# A minibinder for a Crp/Fnr family transcriptional regulator

The target, from Azospirillaceae, possibly one domain of the protein: MLGVVRLLEVDPWFAGLPPGCRGWFAAAARKEKLVDGQCVYRAGDPPSGLFRVLSGEVRLVSYPETGRPLTNLAARTGCWFGELSILDGGPRPHDAIAAGRSLVLHIPLADIQAMGRANPALYQHIALLACQQHRATIDHIGLMLLRSPPARLAHVLLRMAGEAPCQQLVRINREELACRIGMPRDRLSRLLEMAEQGGLIRTIHGRIEILNFEGLSSLT

The 88-residue starting binder: MSDYIRKFAREMSGGYTLKEIMERAFLILLEQFLEQRKIYRKMKKNRGSIDPIVFDKMEDIYLQWRRLLYRIARKYNLSEGYIEILNR

The predicted pose of the binder on its target:
């Protein structure tokens, strides 16, 4: 618990919580290890509490009525998630799926509800957290919309390379890459061919090798 | 005795009912929603020039946020004026 307190003390949202809530969060928090592909929760599930990524990545995937899955957020170290269902008591809007080995902090729903009964102002702080994450997501999508397709590809590949053990090999399937860049699969294939012909990348089964970091960076 | 203490502590923590606190939380979320609604409507008018996947992500987020606000308003019996705002 002392390690959890130290970790959370530098978190700006946590630091803004009422003092009693901060102590209660730290005492109630549980670390949960996740393997690749493990669901923290699925869309439609009742709320189970609030989560924070300690290491690794959790992807929030929604399923709009069109049937196409959308990855709305890739939550990494320091990101909170699961706050919307706490506010409305409704079903989870997303699957929360670990991408690789991950570690999350879980504050159980019963503890959040008990904290909220003792200090209802907690819900205002959770609403502020939701707004912060919403704004960041919208700004990211808006930025991706305004960039050219080559710039969007470069941005995504360079970000993923910075997170990989080998900076030159990006482990990603075509479907996920198309979703992150915001273009159909057939348009992505043409874009990858052009980037490969330009000497920026090489496509390998299940991976993309970055051949020219400076060239790719110049597109962003 | 336990219930009495909880009621007393709640009254001492600012004199606000749970409904009043949740209305303030709702208003925080509503402000963000109204800003997002302006962006979404501009994108919808120009949908033909926007990548369908990017538009679908914005629409999904917009609809989910509206649903969140609607559920809070109903759960805590907030003003019908808020429901009217959400449906504009």
């Amino acid at each position: 618990m002392l390690g959890v307190v130290r970790l959370l003390e530098v978190d700006p949202w946590f630091a803004g919580l009422p003092p009693g809530c901060r102590g209660w969060f730290a005492a109630a928090a549980r670390k949960e290890k996740l393997v690749d592909g493990q669901c923290v929760y699925r869309a439609g599930d009742p709320p189970s509490g609030l989560f924070r990524v300690l290491s690794g990545e959790v992807r929030l995937v929604s399923y709009p009525e069109t049937g196409r899955p959308l990855t709305n957020l890739a939550a990494r170290t320091g990101c909170w998630f699961g706050e919307l269902s706490i506010l409305d008591g409704g079903p989870r809007p997303h699957d929360a799926i670990a991408a690789g080995r991950s570690l999350v902090l879980h504050i159980p729903l019963a503890d959040i509800q008990a904290m909220g009964r003792a200090n209802p102002a907690l819900y205002q702080h959770i609403a502020l957290l939701a707004c912060q994450q919403h704004r960041a997501t919208i700004d990211h999508i808006g930025l991706m919309l305004l960039r050219s397709p080559p710039a969007r590809l470069a941005h995504v590949l360079l970000r993923m390379a910075g997170e990989a053990p080998c900076q030159q090999l990006v482990r990603i399937n075509r479907e996920e890459l198309a979703c992150r860049i915001g273009m159909p699969r057939d348009r992505l294939s043409r874009l990858l061919e052009m980037a490969e012909q330009g000497g920026l990348i090489r496509t390998i089964h299940g991976r993309i090798e970055i051949l020219n970091f400076e060239g790719l960076s110049s597109l962003t | 005795m336990s219930d009495y203490i909880r009621k007393f502590a709640r009254e001492m923590s600012g004199g606000y009912t749970l409904k009043e606190i949740m209305e303030r939380a709702f208003l925080i979320l509503l402000e963000q929603f109204l800003e997002q609604r302006k962006i979404y409507r501009k994108m919808k008018k120009n949908r033909g020039s926007i990548d369908p996947i990017v538009f679908d992500k914005m629409e999904d987020i917009y609809l989910q946020w509206r649903r969140l606000l609607y559920r809070i308003a109903r759960k805590y019996n907030l003003s019908e004026g808020y429901i009217e705002i959400l449906n504009r």

The binder's helix 2 follows the target's helical surface from P120 to I138. Its helix 3 runs from the target's L145 and I141, past strand residues S62, L70 and N72, to L84, D88 and P93.

All structures and binding effects here are computed estimates, not measurements. Each step makes one or more replacements in the parent, the best binder so far, and is compared with it.

## The middle of the interface

Is predicted binding lower or higher after Q32E?

Much higher, and this variant becomes the parent. In helix 2, Q32 lies against the target's C131 and H134 and hydrogen-bonds to R135. Glutamate keeps those neighbors, hydrogen-bonds to H134 and forms a salt bridge with R135. Adding a complementary charge with little change in shape probably explains the gain.

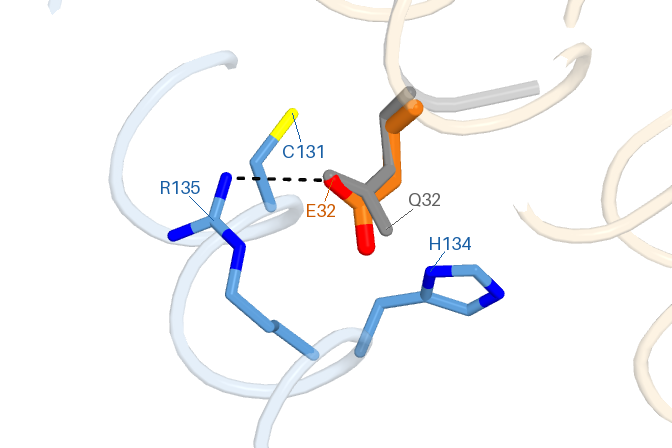
Q32E beside C131, H134 and R135, with the old side chain gray, the new one orange and target residues blue. Each close-up shows one of several predicted models, with close polar atoms joined by dashes; the description keeps to bonds found in a majority of the models.

How does K57M look for binding?

Promising: predicted binding improves, and M57 is carried forward. The helix 3 lysine only grazes the target's L70, T71, N72 and I141, whereas methionine settles against L70, N72, I141 and M144. A flexible, uncharged chain seems to suit this largely hydrophobic patch.

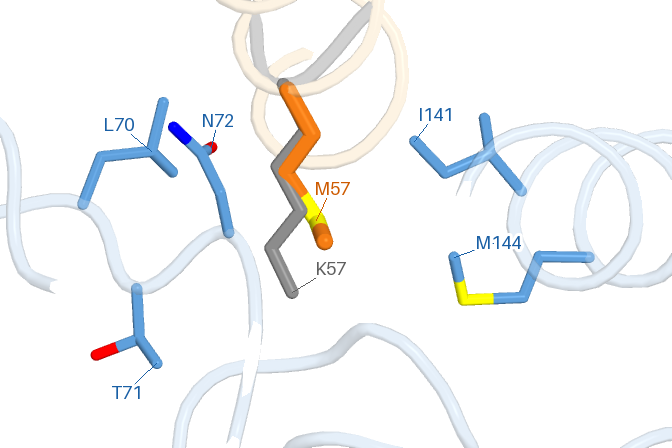
K57M with the target's L70, T71, N72, I141 and M144.

Should we expect D60S to boost binding?

No, expect little change, so the parent stays. D60, in helix 3, hydrogen-bonds to the target's S62 and N72. The shorter serine keeps only the S62 bond, suggesting that the link to N72 is dispensable.

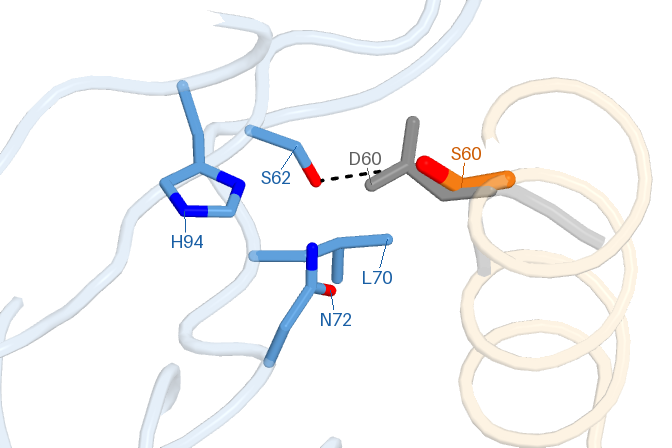
D60S with the target's S62, L70, N72 and H94.

## Along helices 2 and 3

Does I21R improve the binder's predicted affinity?

No, it drops sharply, and the parent stands. I21, in helix 2, rests on the target's P120 and Q124. Arginine puts a long, charged chain there, but this variant cannot be placed reliably on the target, so there are no new contacts to explain the drop.

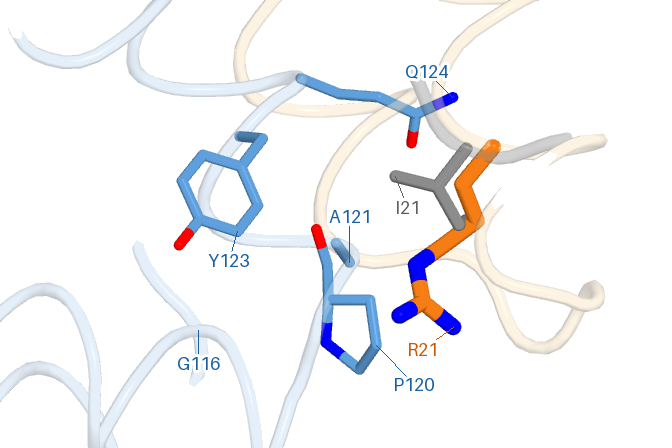
I21R laid onto the parent's pose, near the target's G116, P120, A121, Y123 and Q124.

Is E32I+M58F a good idea or a bad idea for binding?

A bad one, by the prediction: binding falls steeply, and neither is kept. I32 still touches the target's C131, H134 and R135 but cannot make glutamate's salt bridge or hydrogen bond. In helix 3, M58 contacts the target's I138 and I141, while the stiffer F58 reaches only I141. The binder's I28, L29 and V54 also lose contacts. Losing the charge is a plausible cause, but the two effects cannot be separated.

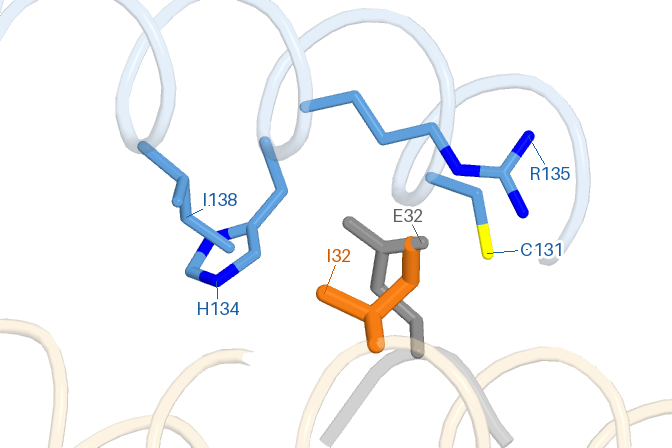
E32I with the target's C131, H134, R135 and I138.

Is computed binding lower or higher after I53V+Q64F?

Much lower, so the parent remains. In helix 3, I53 touches the target's P184, while the smaller valine merely brushes R68. F64 keeps glutamine's contacts with the target's L84 and P93 but loses its hydrogen bond to H94. Helix 2 also loses contacts with the target's Y123 and Q124 and its hydrogen bond to H134. The binder may sit differently, though neither replacement can be blamed alone.

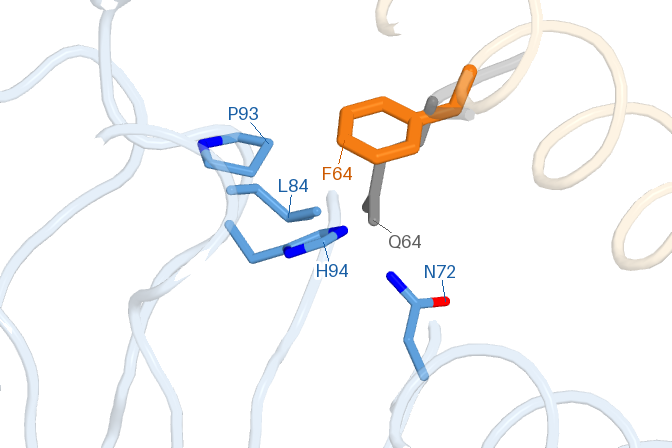
Q64F with the target's N72, L84, P93 and H94.

## The binder's loops

How does I50V look for binding?

Unremarkable: predicted binding is unchanged, and I50 stays. Both side chains reach from a loop to the target's L145, so isoleucine's extra carbon appears unnecessary. Elsewhere, the binder's W65 loses touch with the target's L84 at no evident cost.

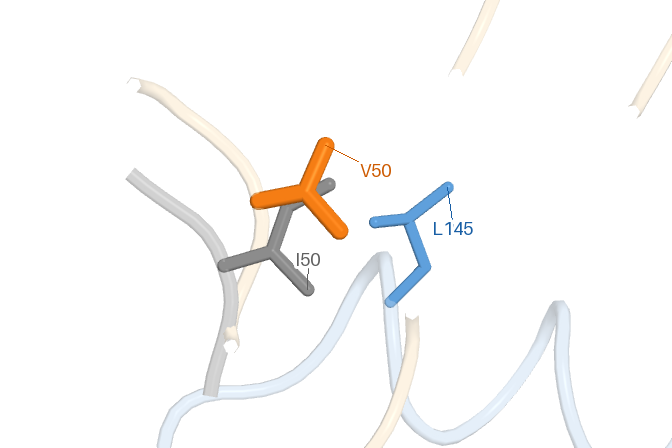
I50V beside the target's L145.

Should we expect M12F to strengthen binding?

No, expect about the same, and the parent is retained. This loop methionine only skims the target's P120, and phenylalanine only skims N119. The ring probably has too little surface within reach to matter.

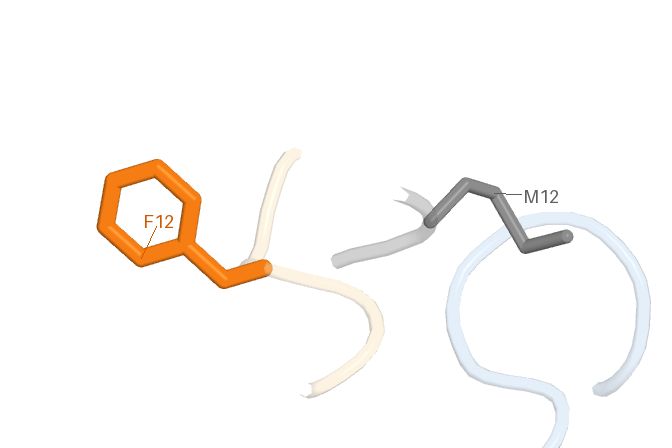
M12F with the old binder laid onto the new pose and no target residue close enough to draw.

## The face of helix 2

Does A25V+Q36S improve predicted affinity?

Yes, it improves, and both replacements enter the parent. A25 scarcely reaches the target's Y123, Q124 and A127, while the larger valine fits against them all. Q36 contacts the target's H134 and I138, and serine keeps only I138. The binder's D60 also gains contact with the target's L70. Valine filling a gap is an attractive explanation, but neither replacement is tested alone.

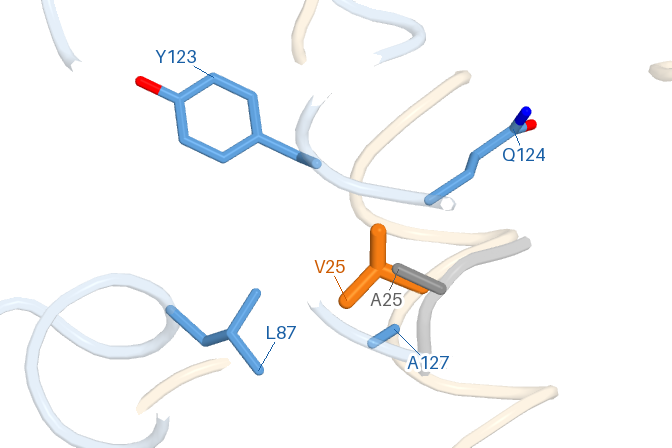
A25V with the target's L87, Y123, Q124 and A127.

## Helix 4 and the later turns of helix 3

Is I85E a good idea or a bad idea for binding?

Neither, really: predicted binding holds steady, and I85 remains. Neither side chain makes lasting contact with the target from this helix 4 position, so the new charge presumably has no partner there.

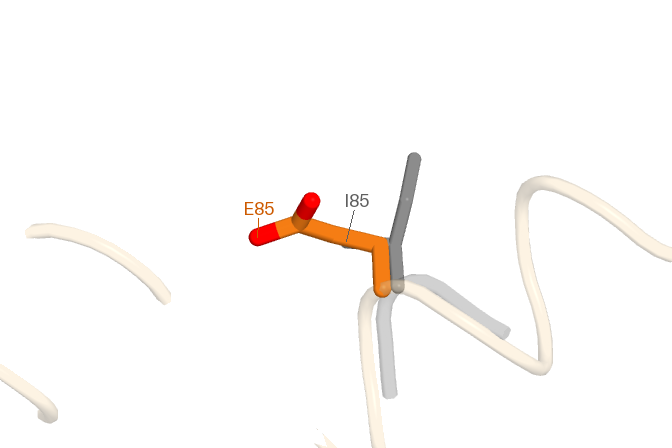
I85E, with no target residue near enough to draw.

Is modelled binding lower or higher after R71N?

Essentially the same, leaving the parent in place. R71 lies against the target's D88 and P91. Asparagine gives up P91 but touches and hydrogen-bonds to D88, so a positive charge seems optional here.

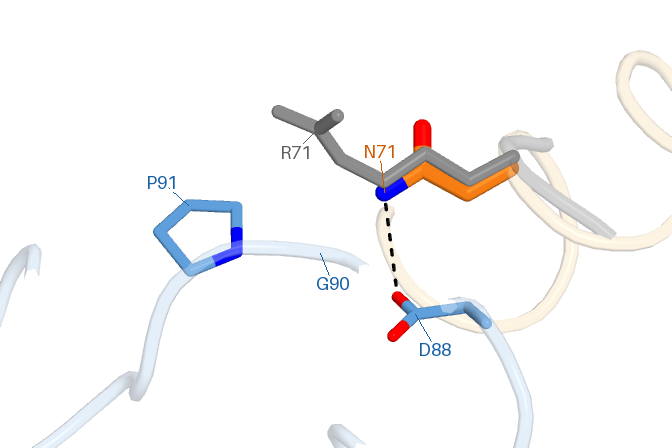
R71N with the target's D88, G90 and P91.

How does Q64I look for binding?

Predicted binding hardly moves, and Q64 is retained. Isoleucine touches the target's P93 and H94, giving up the L84 contact and the hydrogen bond to H94. Losing that bond is therefore unlikely to explain the I53V+Q64F decline by itself.

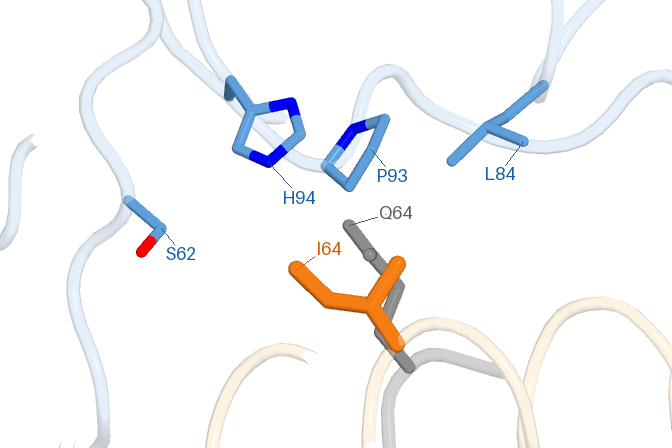
Q64I with the target's S62, L84, P93 and H94.

## Around the target's Q124 and L84

Should we expect I21R+L68F to boost binding?

No, expect no real change, and neither is adopted. R21 keeps isoleucine's contact with the target's P120 but not Q124, and the binder's L18, R24 and V25 also lose contacts. In helix 3, F68 adds the target's L87 to leucine's partners, L84 and D88. Arginine at 21 is thus tolerated here, despite its earlier result. The ring may compensate, or the newer parent with V25 and S36 may be more forgiving.

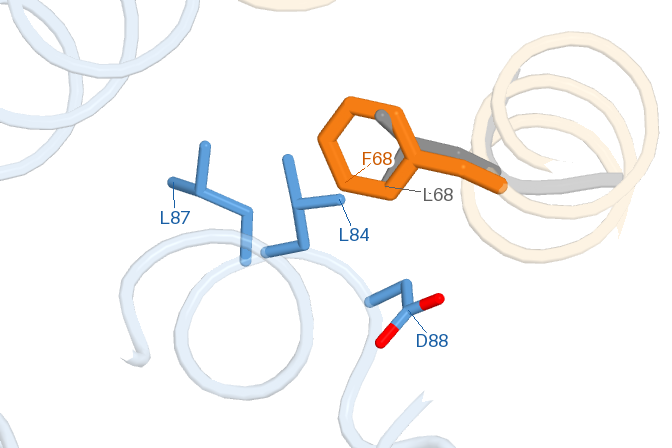
L68F with the target's L84, L87 and D88.

Does R24Q improve computed affinity?

No, it is steady, and R24 stays. This helix 2 arginine leans on and hydrogen-bonds to the target's Q124, which glutamine only grazes. The binder's I28 gains contact with Q124, perhaps offsetting the loss.

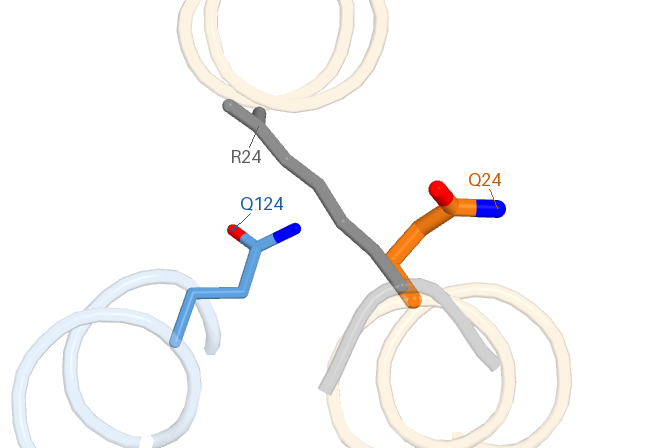
R24Q beside the target's Q124.

Is L68M a good idea or a bad idea for binding?

Neither: predicted binding is level, so the parent is unchanged. Methionine, like leucine, lies against the target's L84 and D88, suggesting that either hydrophobic shape will serve. The binder's D56 and D60 lose contact with the target's L70 without apparent penalty.

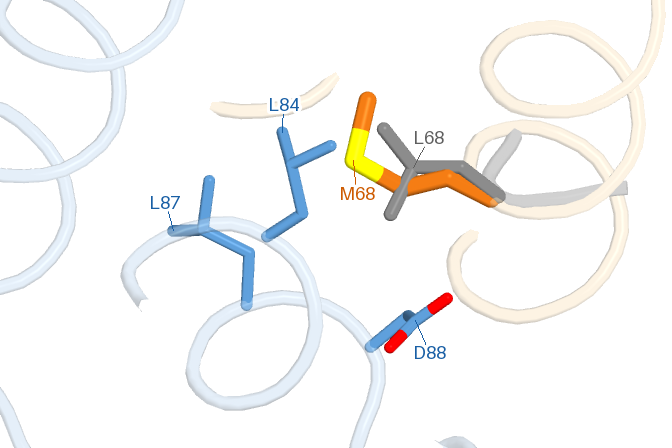
L68M with the target's L84, L87 and D88.

## What this target wants from a binder

The best design carries A25V+Q32E+Q36S+K57M. It is predicted to bind far better than the start, with a confidently modelled interface.

Its sequence: MSDYIRKFAREMSGGYTLKEIMERVFLILLEEFLESRKIYRKMKKNRGSIDPIVFDMMEDIYLQWRRLLYRIARKYNLSEGYIEILNR

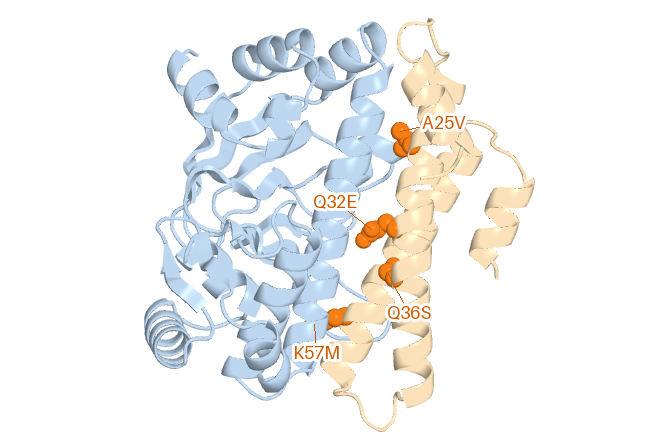
The final complex, with the target pale blue, the binder pale orange and side chains that differ from the start as orange spheres.

The predictions most clearly favor glutamate at binder position 32, opposite the target's R135, and methionine at 57, against the target's I141 and M144. They also favor V25, facing the target's Y123, Q124 and A127, together with the small S36.

Around these, the binder's I21, L29, M58, I61, W65, L68 and I72 supply hydrophobic contact, though several are never varied. Position 60 accepts a smaller polar residue, 71 a neutral polar one, 64 isoleucine and 68 methionine. The replacements at 12, 24, 50 and 85 make little predicted difference.

The predictions argue against E32I+M58F and I53V+Q64F as pairs, and suggest caution with arginine at 21, which is costly in one setting and tolerated in another.